The target is a glutaredoxin family protein from candidate division NC10: MDRHPLDARATLGLVRPCRKFFVKVGEEVFVWDRDQEEVPDEALRRHFVHADGLIRIPVLILGTTTAVRGFLPDVYAELLSSASR

The starting minibinder is: SLLIRVPPPGRPLTKKEYRRLIRILDRLIELIKAREPGEIIRLRFRLGSTPVVFIFIPPKGEPPPPDDDGPEEMEAALEIIKSAVEAALAAQ

A model of the two together, with the target as the first chain:
Amino acid sequence: MDRHPLDARATLGLVRPCRKFFVKVGEEVFVWDRDQEEVPDEALRRHFVHADGLIRIPVLILGTTTAVRGFLPDVYAELLSSASR
Amino acid sequence: SLLIRVPPPGRPLTKKEYRRLIRILDRLIELIKAREPGEIIRLRFRLGSTPVVFIFIPPKGEPPPPDDDGPEEMEAALEIIKSAVEAALAAQ
Repeated sequence: MDRHPLDARATLGLVRPCRKFFVKVGEEVFVWDRDQEEVPDEALRRHFVHADGLIRIPVLILGTTTAVRGFLPDVYAELLSSASR
Repeated sequence: SLLIRVPPPGRPLTKKEYRRLIRILDRLIELIKAREPGEIIRLRFRLGSTPVVFIFIPPKGEPPPPDDDGPEEMEAALEIIKSAVEAALAAQ
């Protein structure tokens, strides 16, 4: 298997700064927000990293605000339709 | 849908920003079509002052793990997003 080595540590480094997380699981969307609840590293590892230690794809990251795992067209369209001031 | 206390919402995109976003989406679609297996597609751009990073790694010769979106699904979804952005631009 010839893949870029984005392991658990590298993946957490990319997503941990974010405050809000959208995660696709099957046909459902789960949402976490650090303003409303704790988001421990274990939860991020579970949802952004596969059991084999490699990044789950795709990932969209907006600054230190939002990370999205899995393709969620409506979420992408909403997030990409605005800009910070 | 969750009721979430967040910082003030961002501003709407300008027409110029929508056109730029459409070009970025076109480039993403092209990169996915031209991909080499295992190649990291990492695109960085800005929406106003917000940096955006998109990461996709097409699998090399193996089916993607469960819950990963493959390149065909990603291409189709990017076309949907592009159409929505084009409709928003036309509505301005």

The target site centres on the strand from Val59 to Leu62, flanked by loops bearing His50, Ile57 and Phe71 and a helical surface bearing Tyr76 and Leu80. All structures and outcomes here are computed predictions, not assay results. Below, residues belong to the binder unless marked as the target's, and the starting design is the initial lead.

Problem: Arg11, Pro51 and Asp67 hydrogen-bond through their backbones to target Ala83, Gly63 and Arg69, respectively. What follows from lysine in place of both Arg11 and Pro51, with histidine in place of Asp67?

Solution: The variant is predicted to be strongly deleterious. No reliable binding pose emerges, and blame cannot be apportioned.

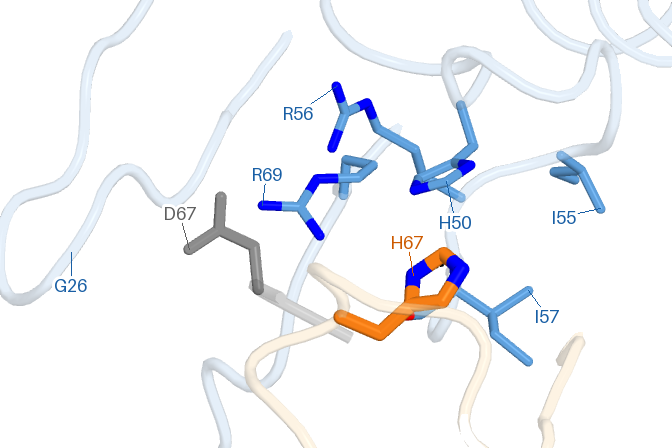
Histidine (orange) in place of Asp67 (gray), with target residues (blue) including Arg56 and Arg69. Dashes in these pictures mark polar contacts in a single prediction; the text counts only contacts that most of the models share.

Problem: Strand residue Leu2 has no lasting target contact. How does isoleucine in place of Leu2 fare?

Solution: It is predicted to be deleterious. The pose becomes uncertain, which the contacts do not explain.

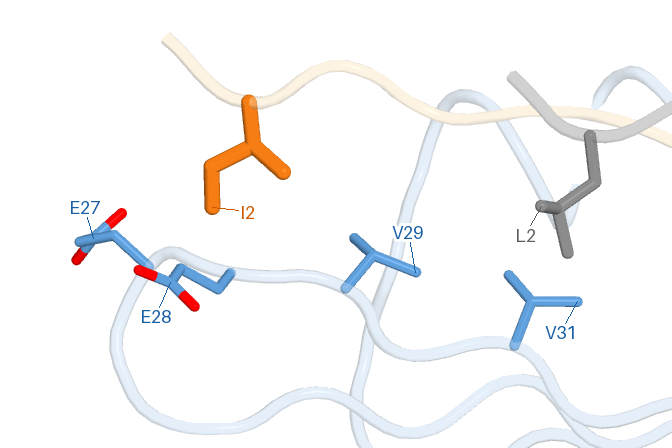
Isoleucine in place of Leu2, overlaid on the earlier pose, with target Glu27 and Val29.

Problem: Thr50 touches target Leu62 and Ser84, while Ala77 and Ile81 meet target Phe71. What about tryptophan in place of both Thr50 and Ile81, with leucine in place of Ala77?

Solution: A deleterious effect is predicted. Docking is unresolved, perhaps because larger side chains crowd the interface.

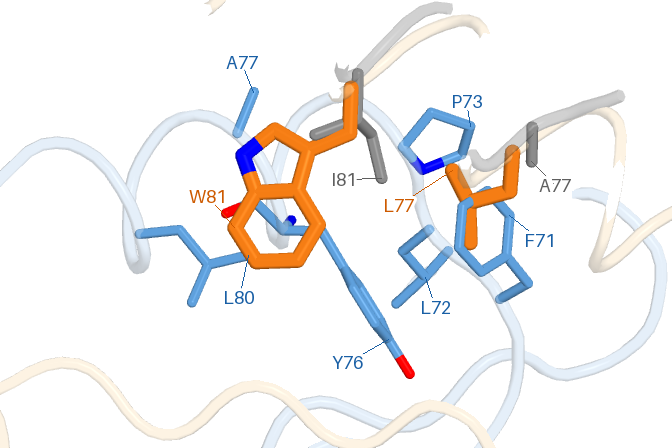
Leucine in place of Ala77 and tryptophan in place of Ile81, overlaid on the earlier pose, with target Phe71.

Problem: Neither Arg5 nor Val6 steadily contacts the target. What do glutamate in place of Arg5 and proline in place of Val6 do?

Solution: Predicted to be beneficial, this variant becomes the current lead. Glu5's backbone hydrogen-bonds to target Lys20, and Pro6 grazes target Glu78. Proline may steady this loop.

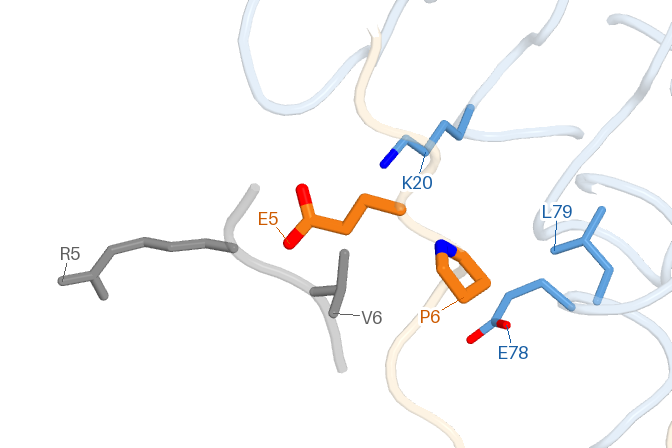
Glutamate in place of Arg5 and proline in place of Val6, with target Lys20 and Glu78, the old binder overlaid on the new pose.

Problem: Ile40 lies along target Asp2 to Pro5, Arg42 salt-bridges target Asp2, and Val53 pairs backbones with target Ile61. How do lysine in place of Ile40, glutamate in place of Arg42 and threonine in place of Val53 fare?

Solution: Together they are predicted to be beneficial and are kept. Lys40 takes over the salt bridge and touches target Leu6, Glu42 disengages, and Thr53 preserves the pairing. Position 40 may place the positive charge better.

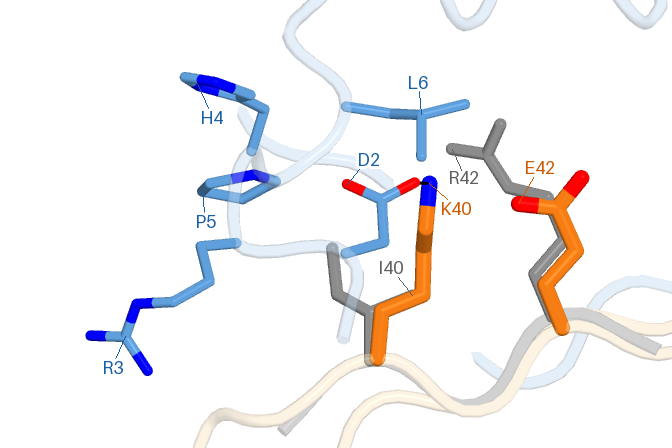
Lysine in place of Ile40 and glutamate in place of Arg42, with target Asp2 and Leu6.

Problem: Leu2 lacks a target partner, Glu39 touches target Met1, and Ile55 pairs backbones with target Val59. What about glutamate in place of Leu2, aspartate in place of Glu39 and phenylalanine in place of Ile55?

Solution: The predicted effect is strongly deleterious. Phe55 reaches target Leu6 and Leu14, but Asp39 disengages and Lys40 leaves target Leu6, possibly displaced by the ring.

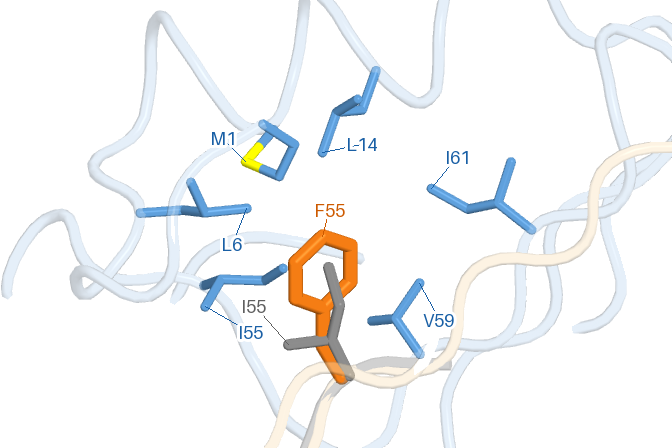
Phenylalanine in place of Ile55, with target Leu6, Leu14 and Val59.

Problem: Helix residues Leu78 and Ile81 both rest against target Phe71. What comes of phenylalanine in place of Leu78 and valine in place of Ile81?

Solution: The pair is predicted to be neutral, so the current lead stays. Phe78 meets target Tyr76, and Val81 target Pro73 and Ala77, apparently an even hydrophobic trade.

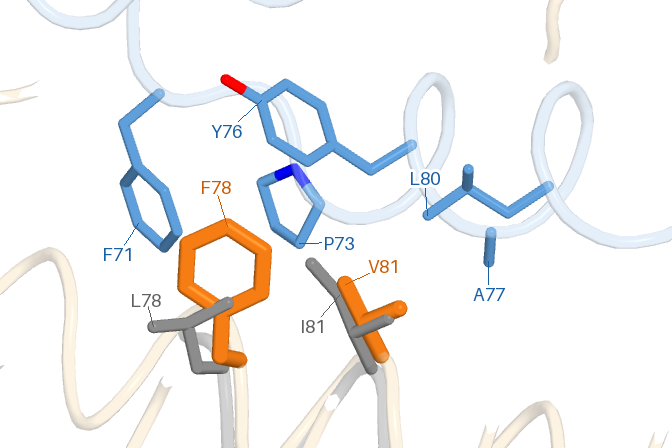
Phenylalanine in place of Leu78 and valine in place of Ile81, with target Pro73 and Tyr76.

Problem: Ile55 pairs with target Val59, Asp68 hydrogen-bonds to target His50 and Ile57, and Ile81 touches target Phe71. What about phenylalanine in place of Ile55, asparagine in place of Asp68 and proline in place of Ile81?

Solution: This set is predicted to be strongly deleterious. Phe55 and Asn68 retain those bonds, but Pro81 merely brushes target Asp74 and may distort its helix.

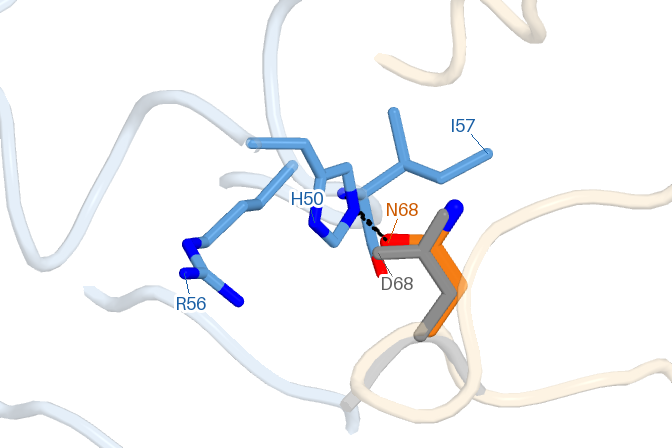
Asparagine in place of Asp68, with target His50 and Ile57.

Problem: Arg11 contacts target Ala83, and Asp69 salt-bridges target Lys24. How do methionine in place of Arg11 and tyrosine in place of Asp69 fare?

Solution: They are predicted to be deleterious. Met11 keeps its backbone bond, while Tyr69 only leans on target Phe71. The lost salt bridge probably contributes.

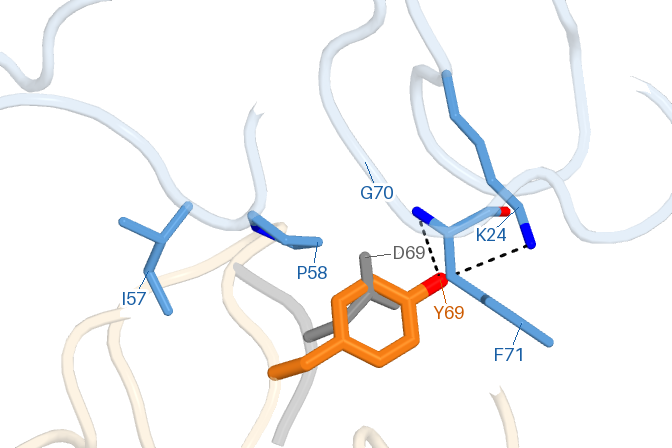
Tyrosine in place of Asp69, with target Lys24 and Phe71.

Problem: Arg11, Asp69 and Leu78 contact target Ala83, Lys24 and Phe71, respectively. What follows from leucine in place of Arg11, lysine in place of Asp69 and glutamine in place of Leu78?

Solution: A strongly deleterious effect is predicted. No dependable pose forms, and Lys69 may repel target Lys24.

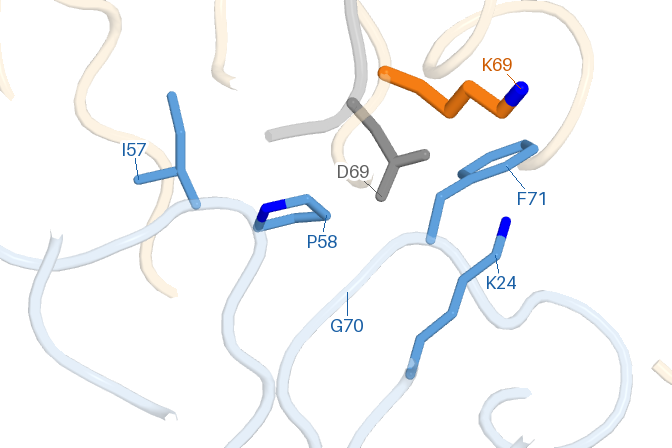
Lysine in place of Asp69, with target Lys24.

Problem: Helix residue Val85 makes no persistent target contact. What does alanine in place of Val85 do?

Solution: The mutation is predicted to be beneficial and joins the current lead. Ala85 also stays off the interface, but Glu39 gains a salt bridge to target Arg3, suggesting an indirect effect.

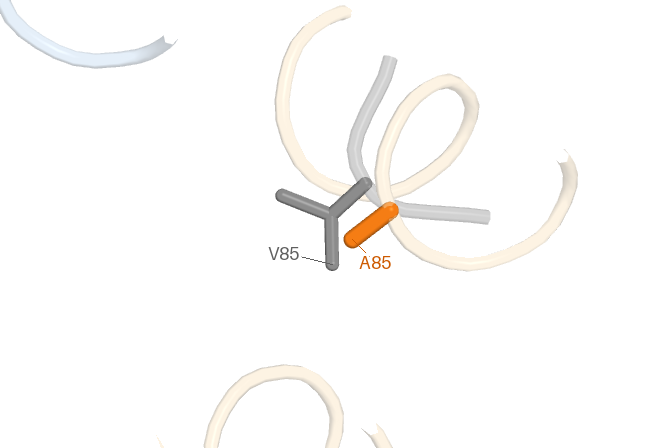
Alanine in place of Val85, with no target residue nearby.

Problem: Phe54 nestles against target Pro58, Leu60 and Tyr76, and Ile55 pairs with target Val59. What about histidine in place of Phe54 and tryptophan in place of Ile55?

Solution: The pair is predicted to be strongly deleterious. The binder's placement is uncertain; histidine may be too polar for this patch, or tryptophan too bulky.

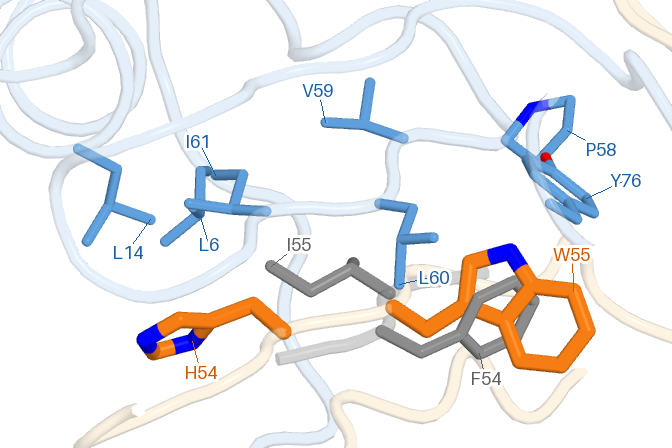
Histidine in place of Phe54 and tryptophan in place of Ile55, with target Val59 and Leu60.

Problem: Arg11 contacts target Ala83, and Ile81 now touches target Phe71, Pro73 and Ala77. How do leucine in place of Arg11 and phenylalanine in place of Ile81 fare?

Solution: Their predicted effect is strongly deleterious. Leu11 loses the backbone bond and Phe81 retains only target Ala77, so either loss could matter.

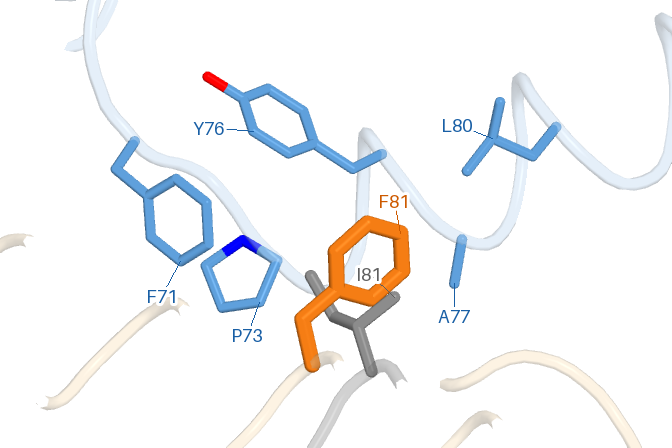
Phenylalanine in place of Ile81, with target Phe71 and Ala77.

Problem: Thr53 pairs with target Ile61, while Asp69 bonds to target Lys24 and the backbone of target Ile57 and Phe71. What about serine in place of Thr53 and glutamate in place of Asp69?

Solution: Though conservative, the variant is predicted to be strongly deleterious. Pairing and salt bridge survive, but Glu69 loses the bonds to the target backbone, suggesting that length matters alongside charge.

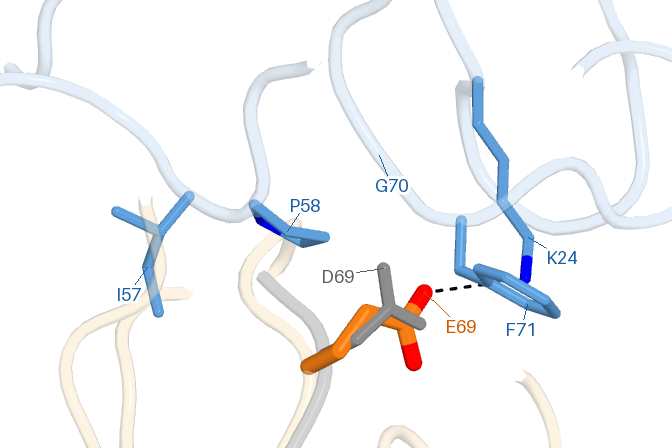
Glutamate in place of Asp69, with target Lys24, Ile57 and Phe71.

Problem: Binder Ile57 touches target Pro5 and Ile57. What does proline in place of Ile57 do?

Solution: It is predicted to be strongly deleterious. Pro57 loses target Pro5, and Phe54 and Phe56 also shed contacts, perhaps because proline bends the backbone beside their strand.

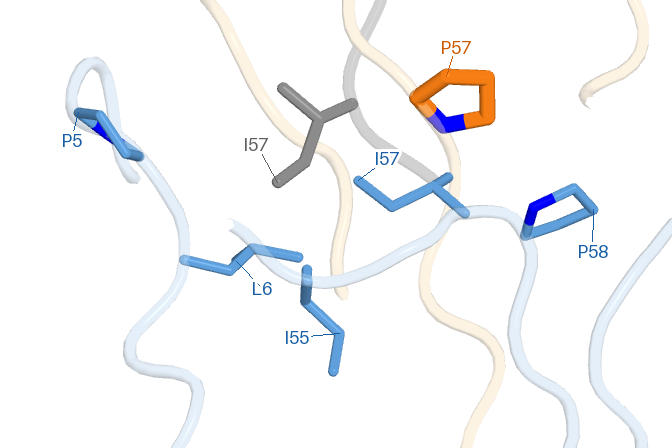
Proline in place of Ile57, with target Pro5 and Ile57.

Problem: Leu21 touches target Leu80, Asp67 salt-bridges target Arg56, and Ala77 meets target Phe71. What follows from phenylalanine in place of Leu21, leucine in place of Asp67 and threonine in place of Ala77?

Solution: The combination is predicted to be strongly deleterious. No clear pose emerges, possibly in part because leucine cannot form the salt bridge.

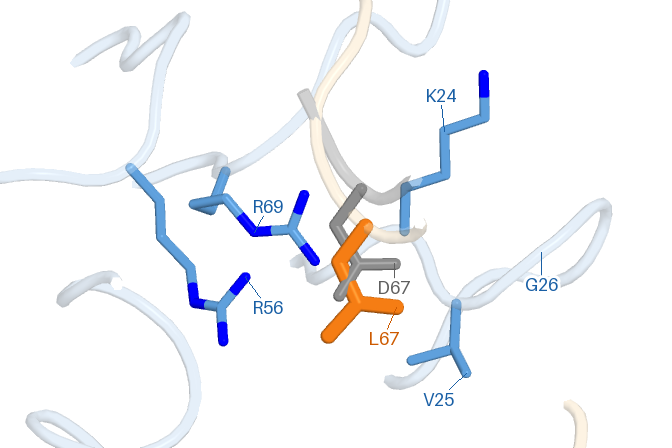
Leucine in place of Asp67, with target Arg56 and Arg69.

Problem: Val52 and Phe54 both press against target Leu60. How do proline in place of Val52 and alanine in place of Phe54 fare?

Solution: A strongly deleterious outcome is predicted, with docking unresolved. Proline may disrupt the strand, and alanine removes hydrophobic bulk.

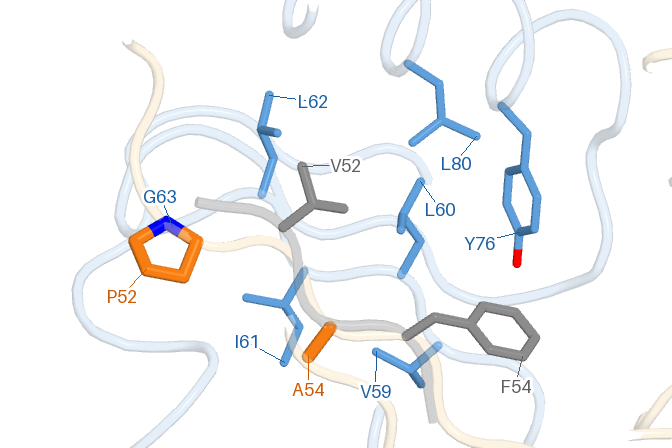
Proline in place of Val52 and alanine in place of Phe54, with target Leu60 and Tyr76.

Problem: Leu25, Pro37 and Glu79 lack lasting target contacts. What about isoleucine in place of Leu25, glycine in place of Pro37 and arginine in place of Glu79?

Solution: The variant is predicted to be strongly beneficial and becomes the current lead. None of the new residues engages the target, but the pose shifts: Lys40 reaches target Ile55, and Leu47 and Thr50 meet target Ala83 as Arg11 leaves it. The contacts do not reveal which mutation is responsible.

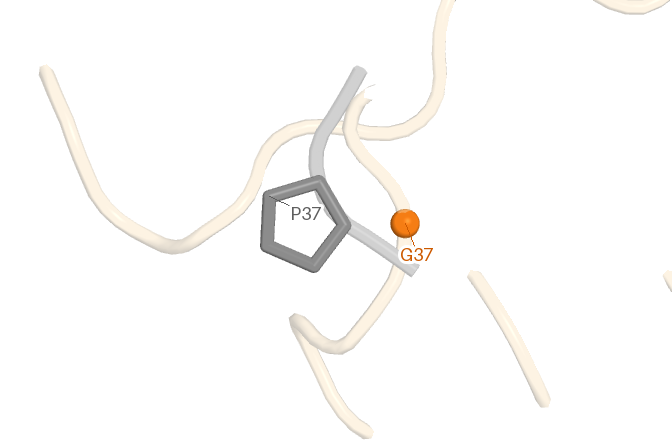
Glycine in place of Pro37, with no target residue nearby.

That variant is the best design overall: SLLIEPPPPGRPLTKKEYRRLIRIIDRLIELIKAREGGEKIELRFRLGSTPVTFIFIPPKGEPPPPDDDGPEEMEAALRIIKSAAEAALAAQ

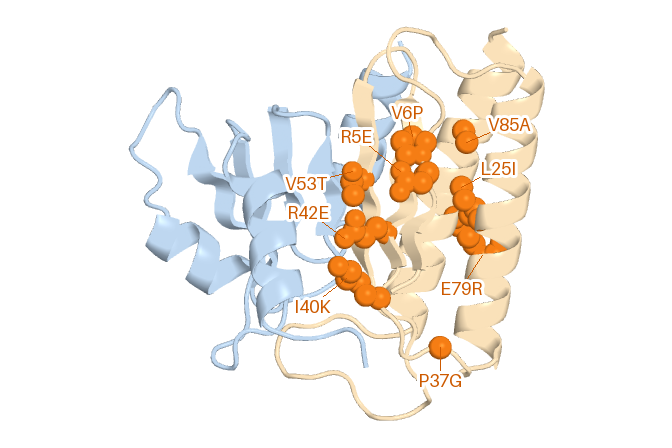
The final complex, target pale blue and binder pale orange, with side chains that differ from the start as orange spheres.

The predictions favor a binder strand whose backbone pairs through Pro51, Thr53 and Ile55 with target Gly63, Ile61 and Val59, while a hydrophobic ring, Phe54, covers target Pro58, Leu60 and Tyr76. They also favor short acidic loop residues: Asp67 for target Arg56, Asp68 for target His50 and Asp69 for target Lys24. Around these, positive Lys40 salt-bridges target Asp7, nonpolar Leu47 meets target Leu80, and Ala77 and Ile80 cover target Phe71 and Tyr76.

They disfavor proline at 57 and, on evidence from combined mutations only, replacing Phe54, Asp67 or Asp69, aromatics at 55 or 81, larger residues at 77, and proline at 52 or 81. Positions away from the interface can also move predicted binding in either direction.